Mutating a nanobody against an anti-anti-sigma factor

The target is an anti-anti-sigma factor from Asanoa ferruginea, possibly a single domain of it: MAYAAGGNGRISISGDLGASSHLSIAVHRGPSTARVVAIGEVDTNSAEQLGAAVSGVLGGPPTALTIDVAGVTFLDTAGIFVLVRAHIFATDQGSTATVVNCQPPVRRVLEIAGIFLLLTDQ

The starting nanobody, numbered sequentially rather than by an antibody scheme: QVQLVESGGGLVQAGGSLRLSCAASGSIFSTAFIGWYRQAPGKQRDFLAVINPGGDAEYADSVKGRFTISRDNAKNTAYLQMNSLKVEDTAVYYCAALVSLGGNTAYWGQGTQVTVSS

Backbone model:
Amino acid sequence: MAYAAGGNGRISISGDLGASSHLSIAVHRGPSTARVVAIGEVDTNSAEQLGAAVSGVLGGPPTALTIDVAGVTFLDTAGIFVLVRAHIFATDQGSTATVVNCQPPVRRVLEIAGIFLLLTDQ
Amino acid sequence: QVQLVESGGGLVQAGGSLRLSCAASGSIFSTAFIGWYRQAPGKQRDFLAVINPGGDAEYADSVKGRFTISRDNAKNTAYLQMNSLKVEDTAVYYCAALVSLGGNTAYWGQGTQVTVSS
């Protein structure tokens, strides 16, 4: 159920759970490929939105999924775990899930977590 | 190479508890992310929990507060403590390891059956 809220919270008119201050997701599908484009901040409040988009792609036939984070300005532990979960799940499905276009702040977060090379297929 | 072996599954009454183990071969366990998943017949494999090398964990909403993932790096073993079990938790439970060694690799165990009876 979507809420619009005022006061010291954010105001949003939306039908989606996991509304964040500014995370937008676009999904582009091909026959055996897909691209999930994320723009904004991936945090505890928005990570489920990204996770749902990725799960929707990976739940079908084997797919080479690209997760494009060129527009991602912030990534916390919740975001890291979404990316890790996606990578793990892809291997069960015979798919791949590769993170691309990490900007310096996101790259540094993934490097500190020890998974940058793994997730970016470097 | 990493091999994972799950154990601890079995038959348990609803409301009961069960602890699953995931024993890993190889010295790289301490740097791995470890996940637990489950699969009921005819359903897609579901994410349950994941833990990083430092012990931080994340859970699926469906199991938060009932399941706890943990790890003992000295024993190359991860655990899933499952409390307040429901019939809907009946499934084959799998562990997976994501390691940062050459190539794209999640390693999966063979699975252990958990059956929750009412």

All structures and outcomes here are computed predictions, not laboratory measurements.

Q: The nanobody's Ala106, in CDR3, rests against target Thr91. What does Ala106 to Pro do?

A: It comes out behind in the prediction and is dropped. No reliable pose emerges, leaving the cause unclear.

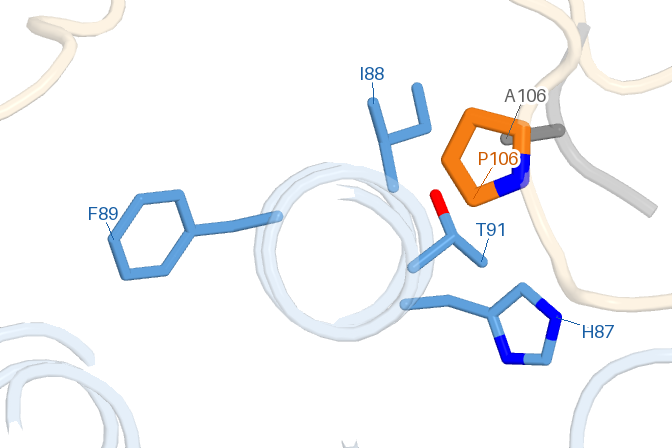
Ala106 to Pro overlaid on the earlier pose near target Ile88 and Thr91, with the old side chain gray, the new one orange and target residues blue. Each close-up shows one of several predicted models, with close polar atoms joined by dashes; some don't hold up in repeat predictions, and the text doesn't count them.

Q: What if Ala106 to Pro is paired with Gly103 to Ser, at a CDR3 position without steady target contact?

A: This is also a predicted loss. The binding mode is again uncertain, so serine does not rescue the proline.

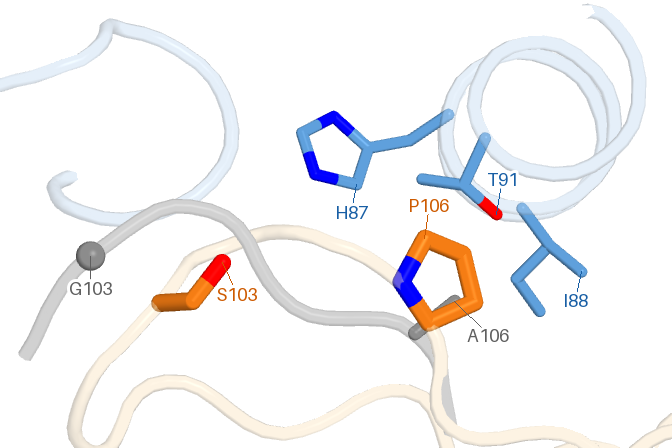
Ala106 to Pro and Gly103 to Ser, overlaid on the earlier pose near target His87, Ile88 and Thr91.

Q: Asp56, in CDR2, grazes target Phe81. How does Asp56 to Pro fare?

A: It is predicted to be damaging, and no convincing pose forms. Proline may restrict a backbone shape this loop needs.

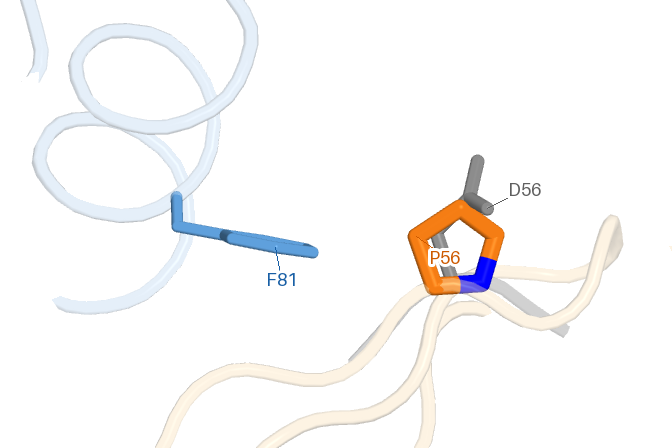
Asp56 to Pro beside target Phe81.

Q: Glu58, in CDR2, lies against target Phe81, and Ser100, in CDR3, brushes target Gly114 and Leu118. What about Glu58 to Asp and Ser100 to Val, together with Ala106 to Pro?

A: A large predicted gain makes this the working design. The pose shifts: Asp58 stays on target Phe81, Val100 settles against Gly114, and Pro106 covers Ile88 and Thr91. Added nonpolar contact plausibly helps. Proline lost on its own, so it seems to depend on its companions, but the credit cannot be divided.

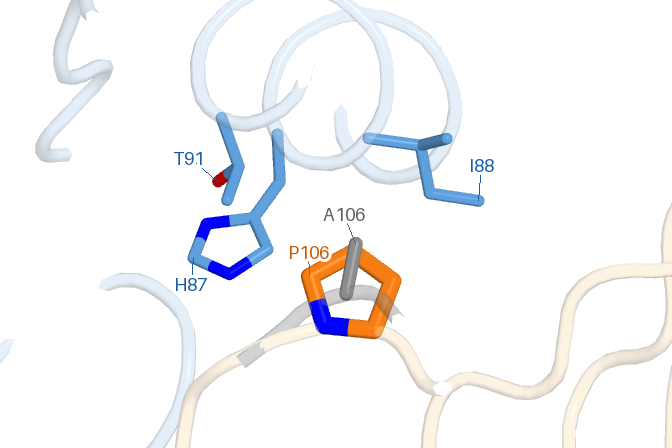
Ala106 to Pro beside target His87, Ile88 and Thr91.

Q: Leu101, in CDR3, has no steady hold on the target. What does Leu101 to Asn bring?

A: It comes out ahead in the prediction and is kept. Asn101 sits against target Gly114, and their backbones share a hydrogen bond. The new side chain probably helps indirectly, letting the loop approach a glycine that has no side chain in the way.

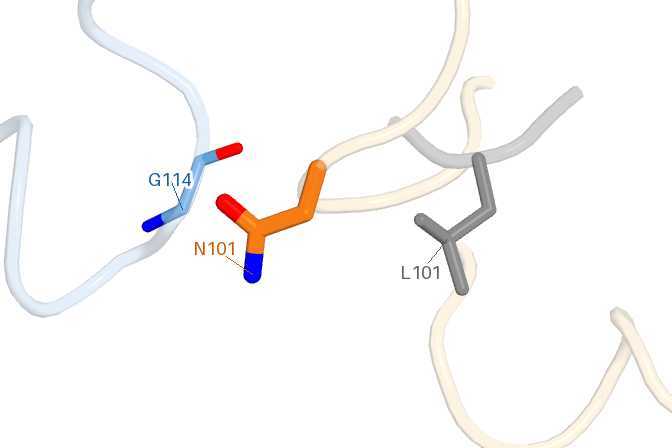
Leu101 to Asn beside target Gly114, with the old binder overlaid on the new pose.

Q: Asp56 and Asp58 both contact target Phe81, with Asp58 near the like-charged target Glu48. Leu98, in CDR3, meets target Val84, His87, Ile88 and Leu118. What follows from Asp56 to Leu, Asp58 to Leu and Leu98 to Ile?

A: The predicted loss is large, with no dependable pose. Any relief of charge repulsion is apparently outweighed, perhaps because isoleucine branches closer to the backbone than leucine, or because CDR2 needs its aspartates.

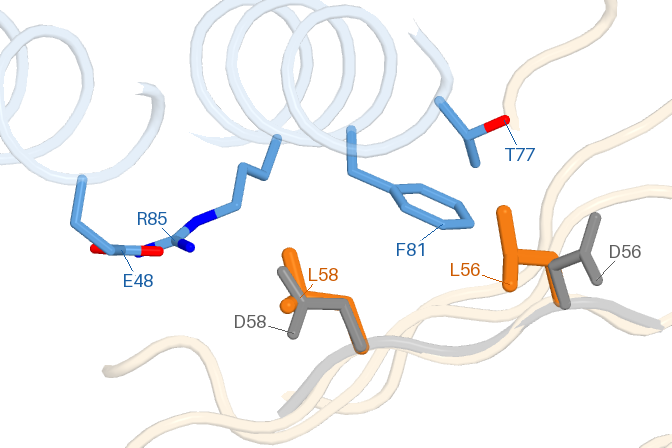
Asp58 to Leu and Asp56 to Leu, overlaid on the earlier pose near target Glu48, Phe81 and Arg85.

Q: With Leu98 on that same patch and Gly103 just reaching target Leu118, how do Leu98 to Glu and Gly103 to Ile fare?

A: They are predicted to destabilize the complex severely, and the pose becomes uncertain. Burying a charge against mostly nonpolar residues is a likely cost, though Ile103 may contribute.

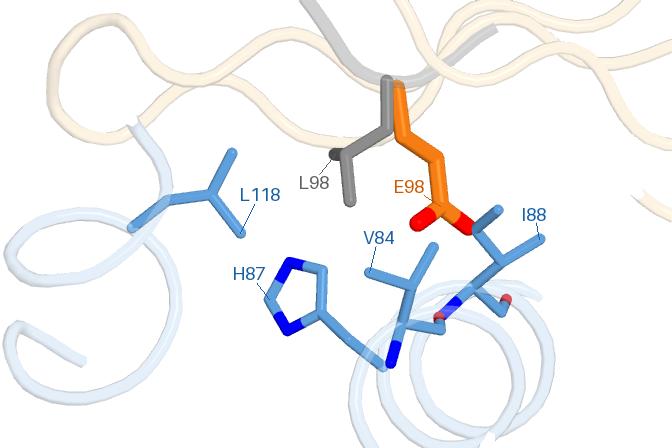
Leu98 to Glu, overlaid on the earlier pose among target Val84, His87, Ile88 and Leu118.

Q: Ala57, in CDR2, skims target Phe81, as Gly103 does target Leu118. What about Ala57 to Thr with Gly103 to Ser?

A: The pair is predicted to be advantageous and joins the working design. Both residues remain marginal, while the binder's Asp56 gains target Thr77 and its Pro106 loses target His87. These contacts do not clearly explain the gain.

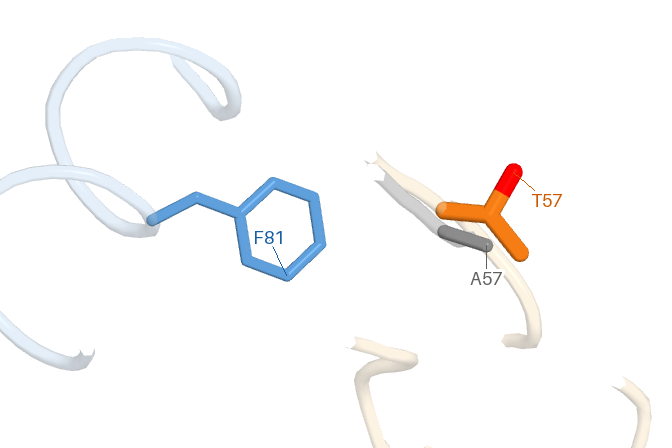
Ala57 to Thr beside target Phe81.

Q: Asp58 now forms a salt bridge with target Arg85 while touching Phe81, and Val100 rests on target Gly114. What do Asp58 to Pro and Val100 to Pro do?

A: This variant falls far behind in the prediction, without a trustworthy pose. Proline cannot make the salt bridge, and either mutation could distort its loop.

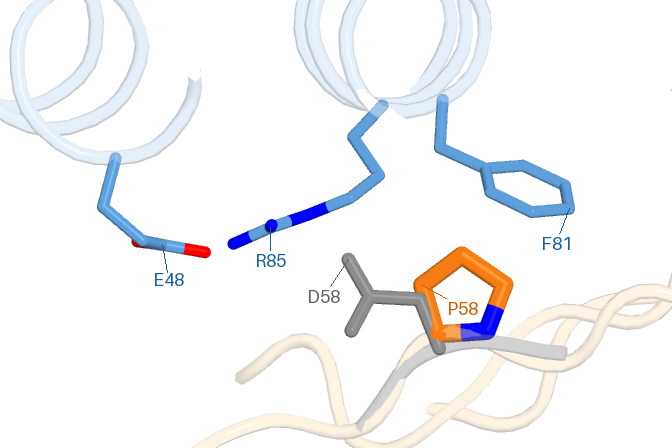
Asp58 to Pro, overlaid on the earlier pose near target Glu48, Phe81 and Arg85.

Q: In CDR3, Val99 and Ser103 graze target Leu118, and Asn101 bonds to target Gly114. How about Val99 to Leu, Asn101 to Thr and Ser103 to Asp?

A: The result is a predicted loss. Leu99 stays peripheral, while Thr101 and Asp103 make no steady contact. The missing backbone bond to target Gly114 is a plausible cause, though it is not tested separately.

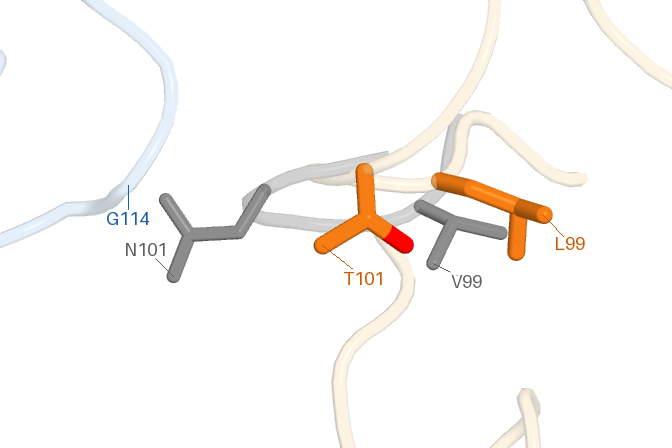
Asn101 to Thr and Val99 to Leu near target Gly114.

Q: Ser103 only brushes target Leu118. What does Ser103 to Glu change?

A: It is predicted to be tolerated, with no real difference, so serine stays. Glutamate makes the same faint contact, and its charge probably remains in solvent.

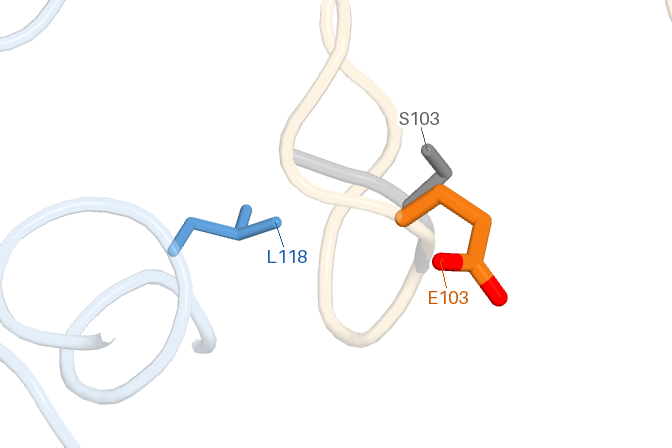
Ser103 to Glu beside target Leu118.

Q: Val50, in CDR2, contacts target Phe81. Asn104, in CDR3, has a backbone hydrogen bond to target His87 and leans on Leu118, while Pro106 covers target Ile88 and Thr91. What about Val50 to Thr, Asn104 to Met and Pro106 to Val?

A: They are predicted to be very damaging, leaving no credible pose. Threonine brings a hydroxyl to a nonpolar contact and the other mutations may reshape CDR3, but their effects cannot be separated.

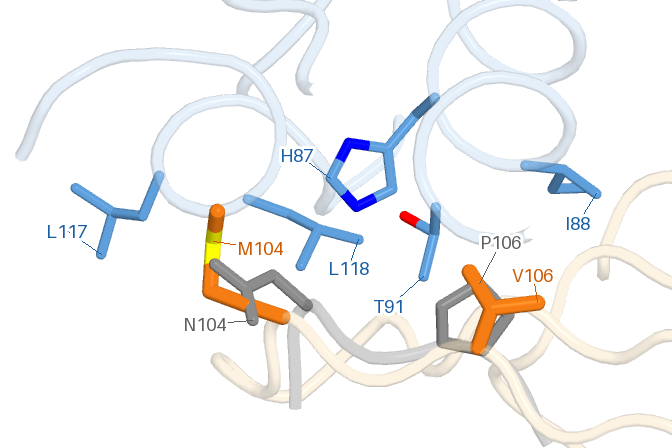
Asn104 to Met and Pro106 to Val near target His87, Ile88, Thr91 and Leu118.

Q: At the light contact with target Leu118, what does Ser103 to Val do?

A: The prediction is essentially unchanged, and serine is retained. Valine hardly reaches the target either, suggesting that side-chain chemistry matters little here.

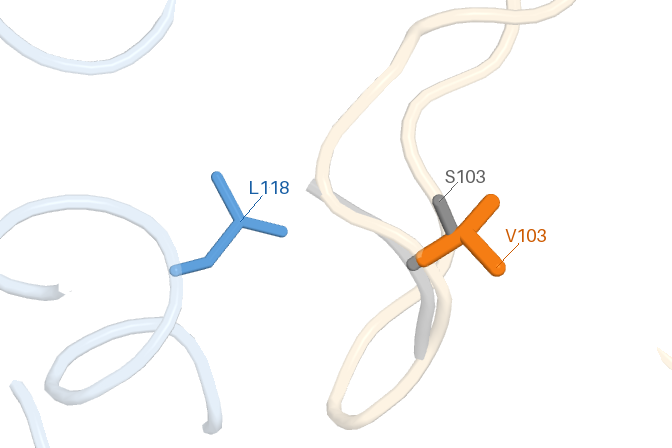
Ser103 to Val beside target Leu118.

Q: Phe33, in CDR1, nestles against target Ile80, Phe81, Val84 and Ile115, while Pro53, in CDR2, has no steady contact. How do Phe33 to Trp and Pro53 to Asn fare?

A: They come out behind in the prediction. Trp33 loses target Ile115, and Asn53 gains nothing. Elsewhere, the binder's Arg45, Leu98 and Pro106 lose packing against target Asp92, His87 and Thr91, respectively. The bulkier ring or a looser CDR2 may unseat the nanobody.

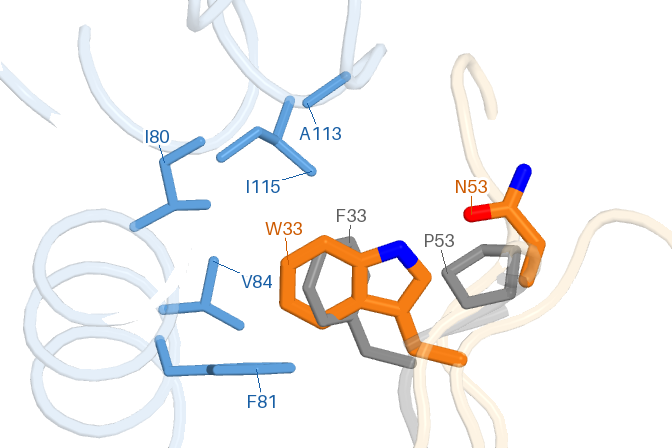
Phe33 to Trp and Pro53 to Asn near target Ile80, Phe81, Val84 and Ile115.

Q: Val50 contacts target Phe81, Thr57 grazes it, and Asn101 bonds to target Gly114. What comes of Val50 to Met, Thr57 to Gln and Asn101 to Gln?

A: They are predicted to stabilize the complex and are carried forward. Met50 spans target Phe81, Val84 and Arg85, Gln57 stays marginal, and Gln101 preserves the backbone bond. The binder's Phe33 loses target Ile115, and its Arg45 packs less against target Asp92. Methionine's longer reach is an appealing explanation, but no variant isolates it.

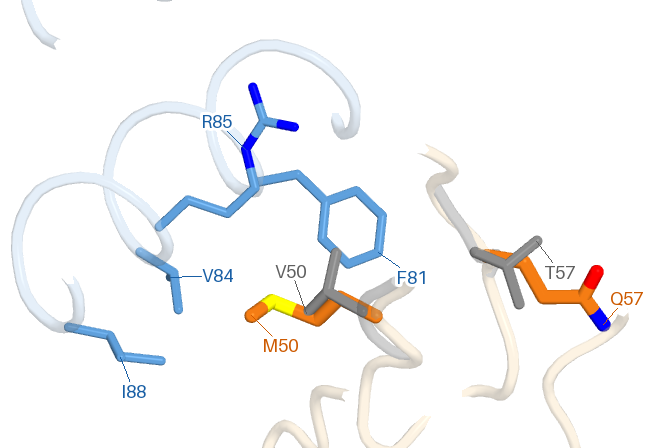
Val50 to Met and Thr57 to Gln near target Phe81, Val84 and Arg85.

Q: In CDR2, Ile51 skims target Phe81 and Asn52 sits against it, while Asn104 engages target His87 and Leu118. What about Ile51 to Leu, Asn52 to Val and Asn104 to Ala?

A: A large predicted loss follows. Leu51 and Val52 keep similar contacts, and Ala104 retains the hydrogen bond but loses target Leu118. The binder's Phe33 trades target Phe81 for Ile115. Weaker packing at both sites may be responsible.

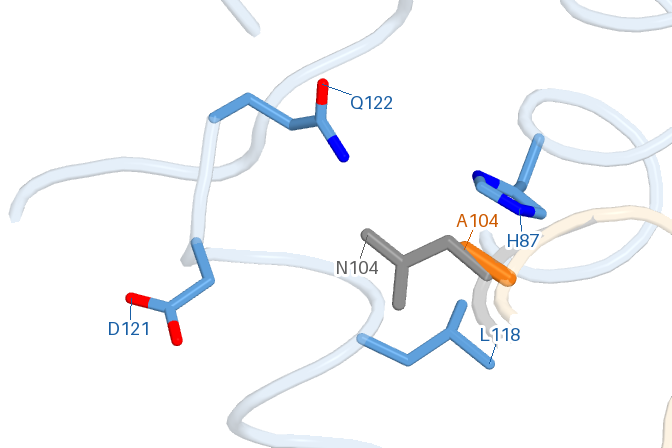
Asn104 to Ala near target His87 and Leu118.

Q: Asp58 pairs with target Arg85, and Asn104 with target His87. What do Asp58 to Leu and Asn104 to Ile do?

A: They come out far behind in the prediction. The nanobody adopts a different pose, with Leu58 on target Phe81, Val84 and Arg85, and Ile104 over at target Asp76 and Thr77. The new packing apparently cannot replace the salt bridge and hydrogen bond.

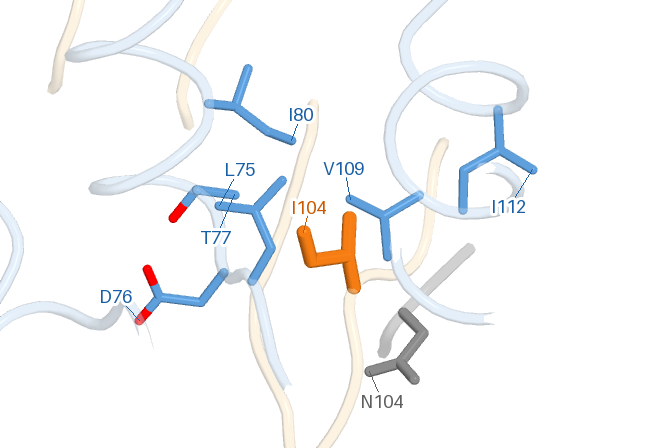
Asn104 to Ile near target Asp76 and Thr77, with the old binder overlaid on the new pose.

Q: Asp58 contacts target Phe81 and Arg85, Leu98 meets target His87, Ile88 and Leu118, and Pro106 covers target Ile88 and Thr91. How about Asp58 to Tyr, Leu98 to Thr and Pro106 to Ser?

A: This is predicted to be highly damaging, and no reliable pose is found. Removing a charge pair while making nonpolar contacts smaller and more polar probably costs too much.

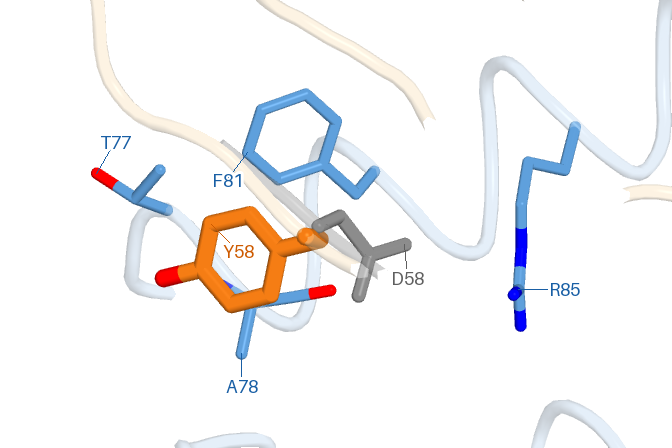
Asp58 to Tyr, overlaid on the earlier pose near target Thr77, Phe81 and Arg85.

Q: Phe33 lies on target Ile80, Phe81 and Val84, and Gln57 brushes target Phe81. What results from Phe33 to Ile and Gln57 to Arg?

A: The variant is predicted to destabilize the complex greatly. Ile33 keeps only target Val84, and Arg57 remains peripheral. Isoleucine probably cannot cover the surface that the flat ring does.

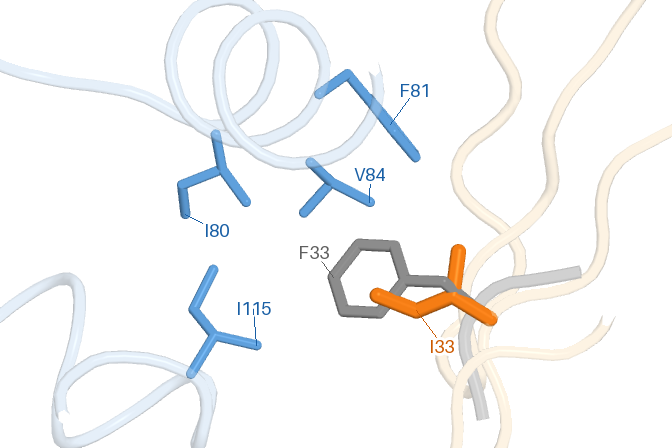
Phe33 to Ile near target Ile80, Phe81, Val84 and Ile115.

The best design overall carries Met50, Gln57, Asp58, Val100, Gln101, Ser103 and Pro106, and comes out far ahead of the start in the prediction: QVQLVESGGGLVQAGGSLRLSCAASGSIFSTAFIGWYRQAPGKQRDFLAMINPGGDQDYADSVKGRFTISRDNAKNTAYLQMNSLKVEDTAVYYCAALVVQGSNTPYWGQGTQVTVSS

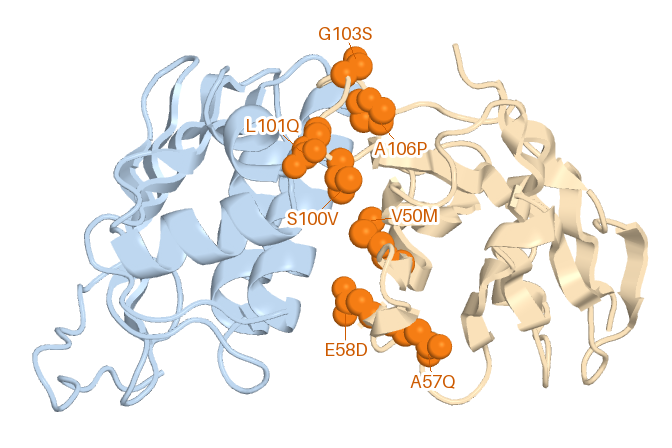
The final complex, with the target pale blue, the binder pale orange and the mutated side chains as orange spheres.

The predictions favor a binder that covers the target's helical face around Phe81, Val84 and Ile88 with well-fitted nonpolar side chains: Phe33, Met50, Leu98 and Pro106, supported by framework Tyr37, Phe47 and Trp108. Around that core, they favor the binder's Asp58 opposite target Arg85, Arg45 opposite target Asp92, and Asp56 beside target Thr77 and Phe81. In CDR3, they favor Val100 and an amide side chain at 101 next to target Gly114, with Asn104 at target His87 and Leu118. Binder position 103 accepts varied side chains.

The changes to avoid are mostly inferred from combined mutations: resizing the binder's Phe33, replacing Leu98 or Asn104, removing the acid at 58, and putting proline at 56. Pro106 is favored only in context, since alone it is a predicted loss.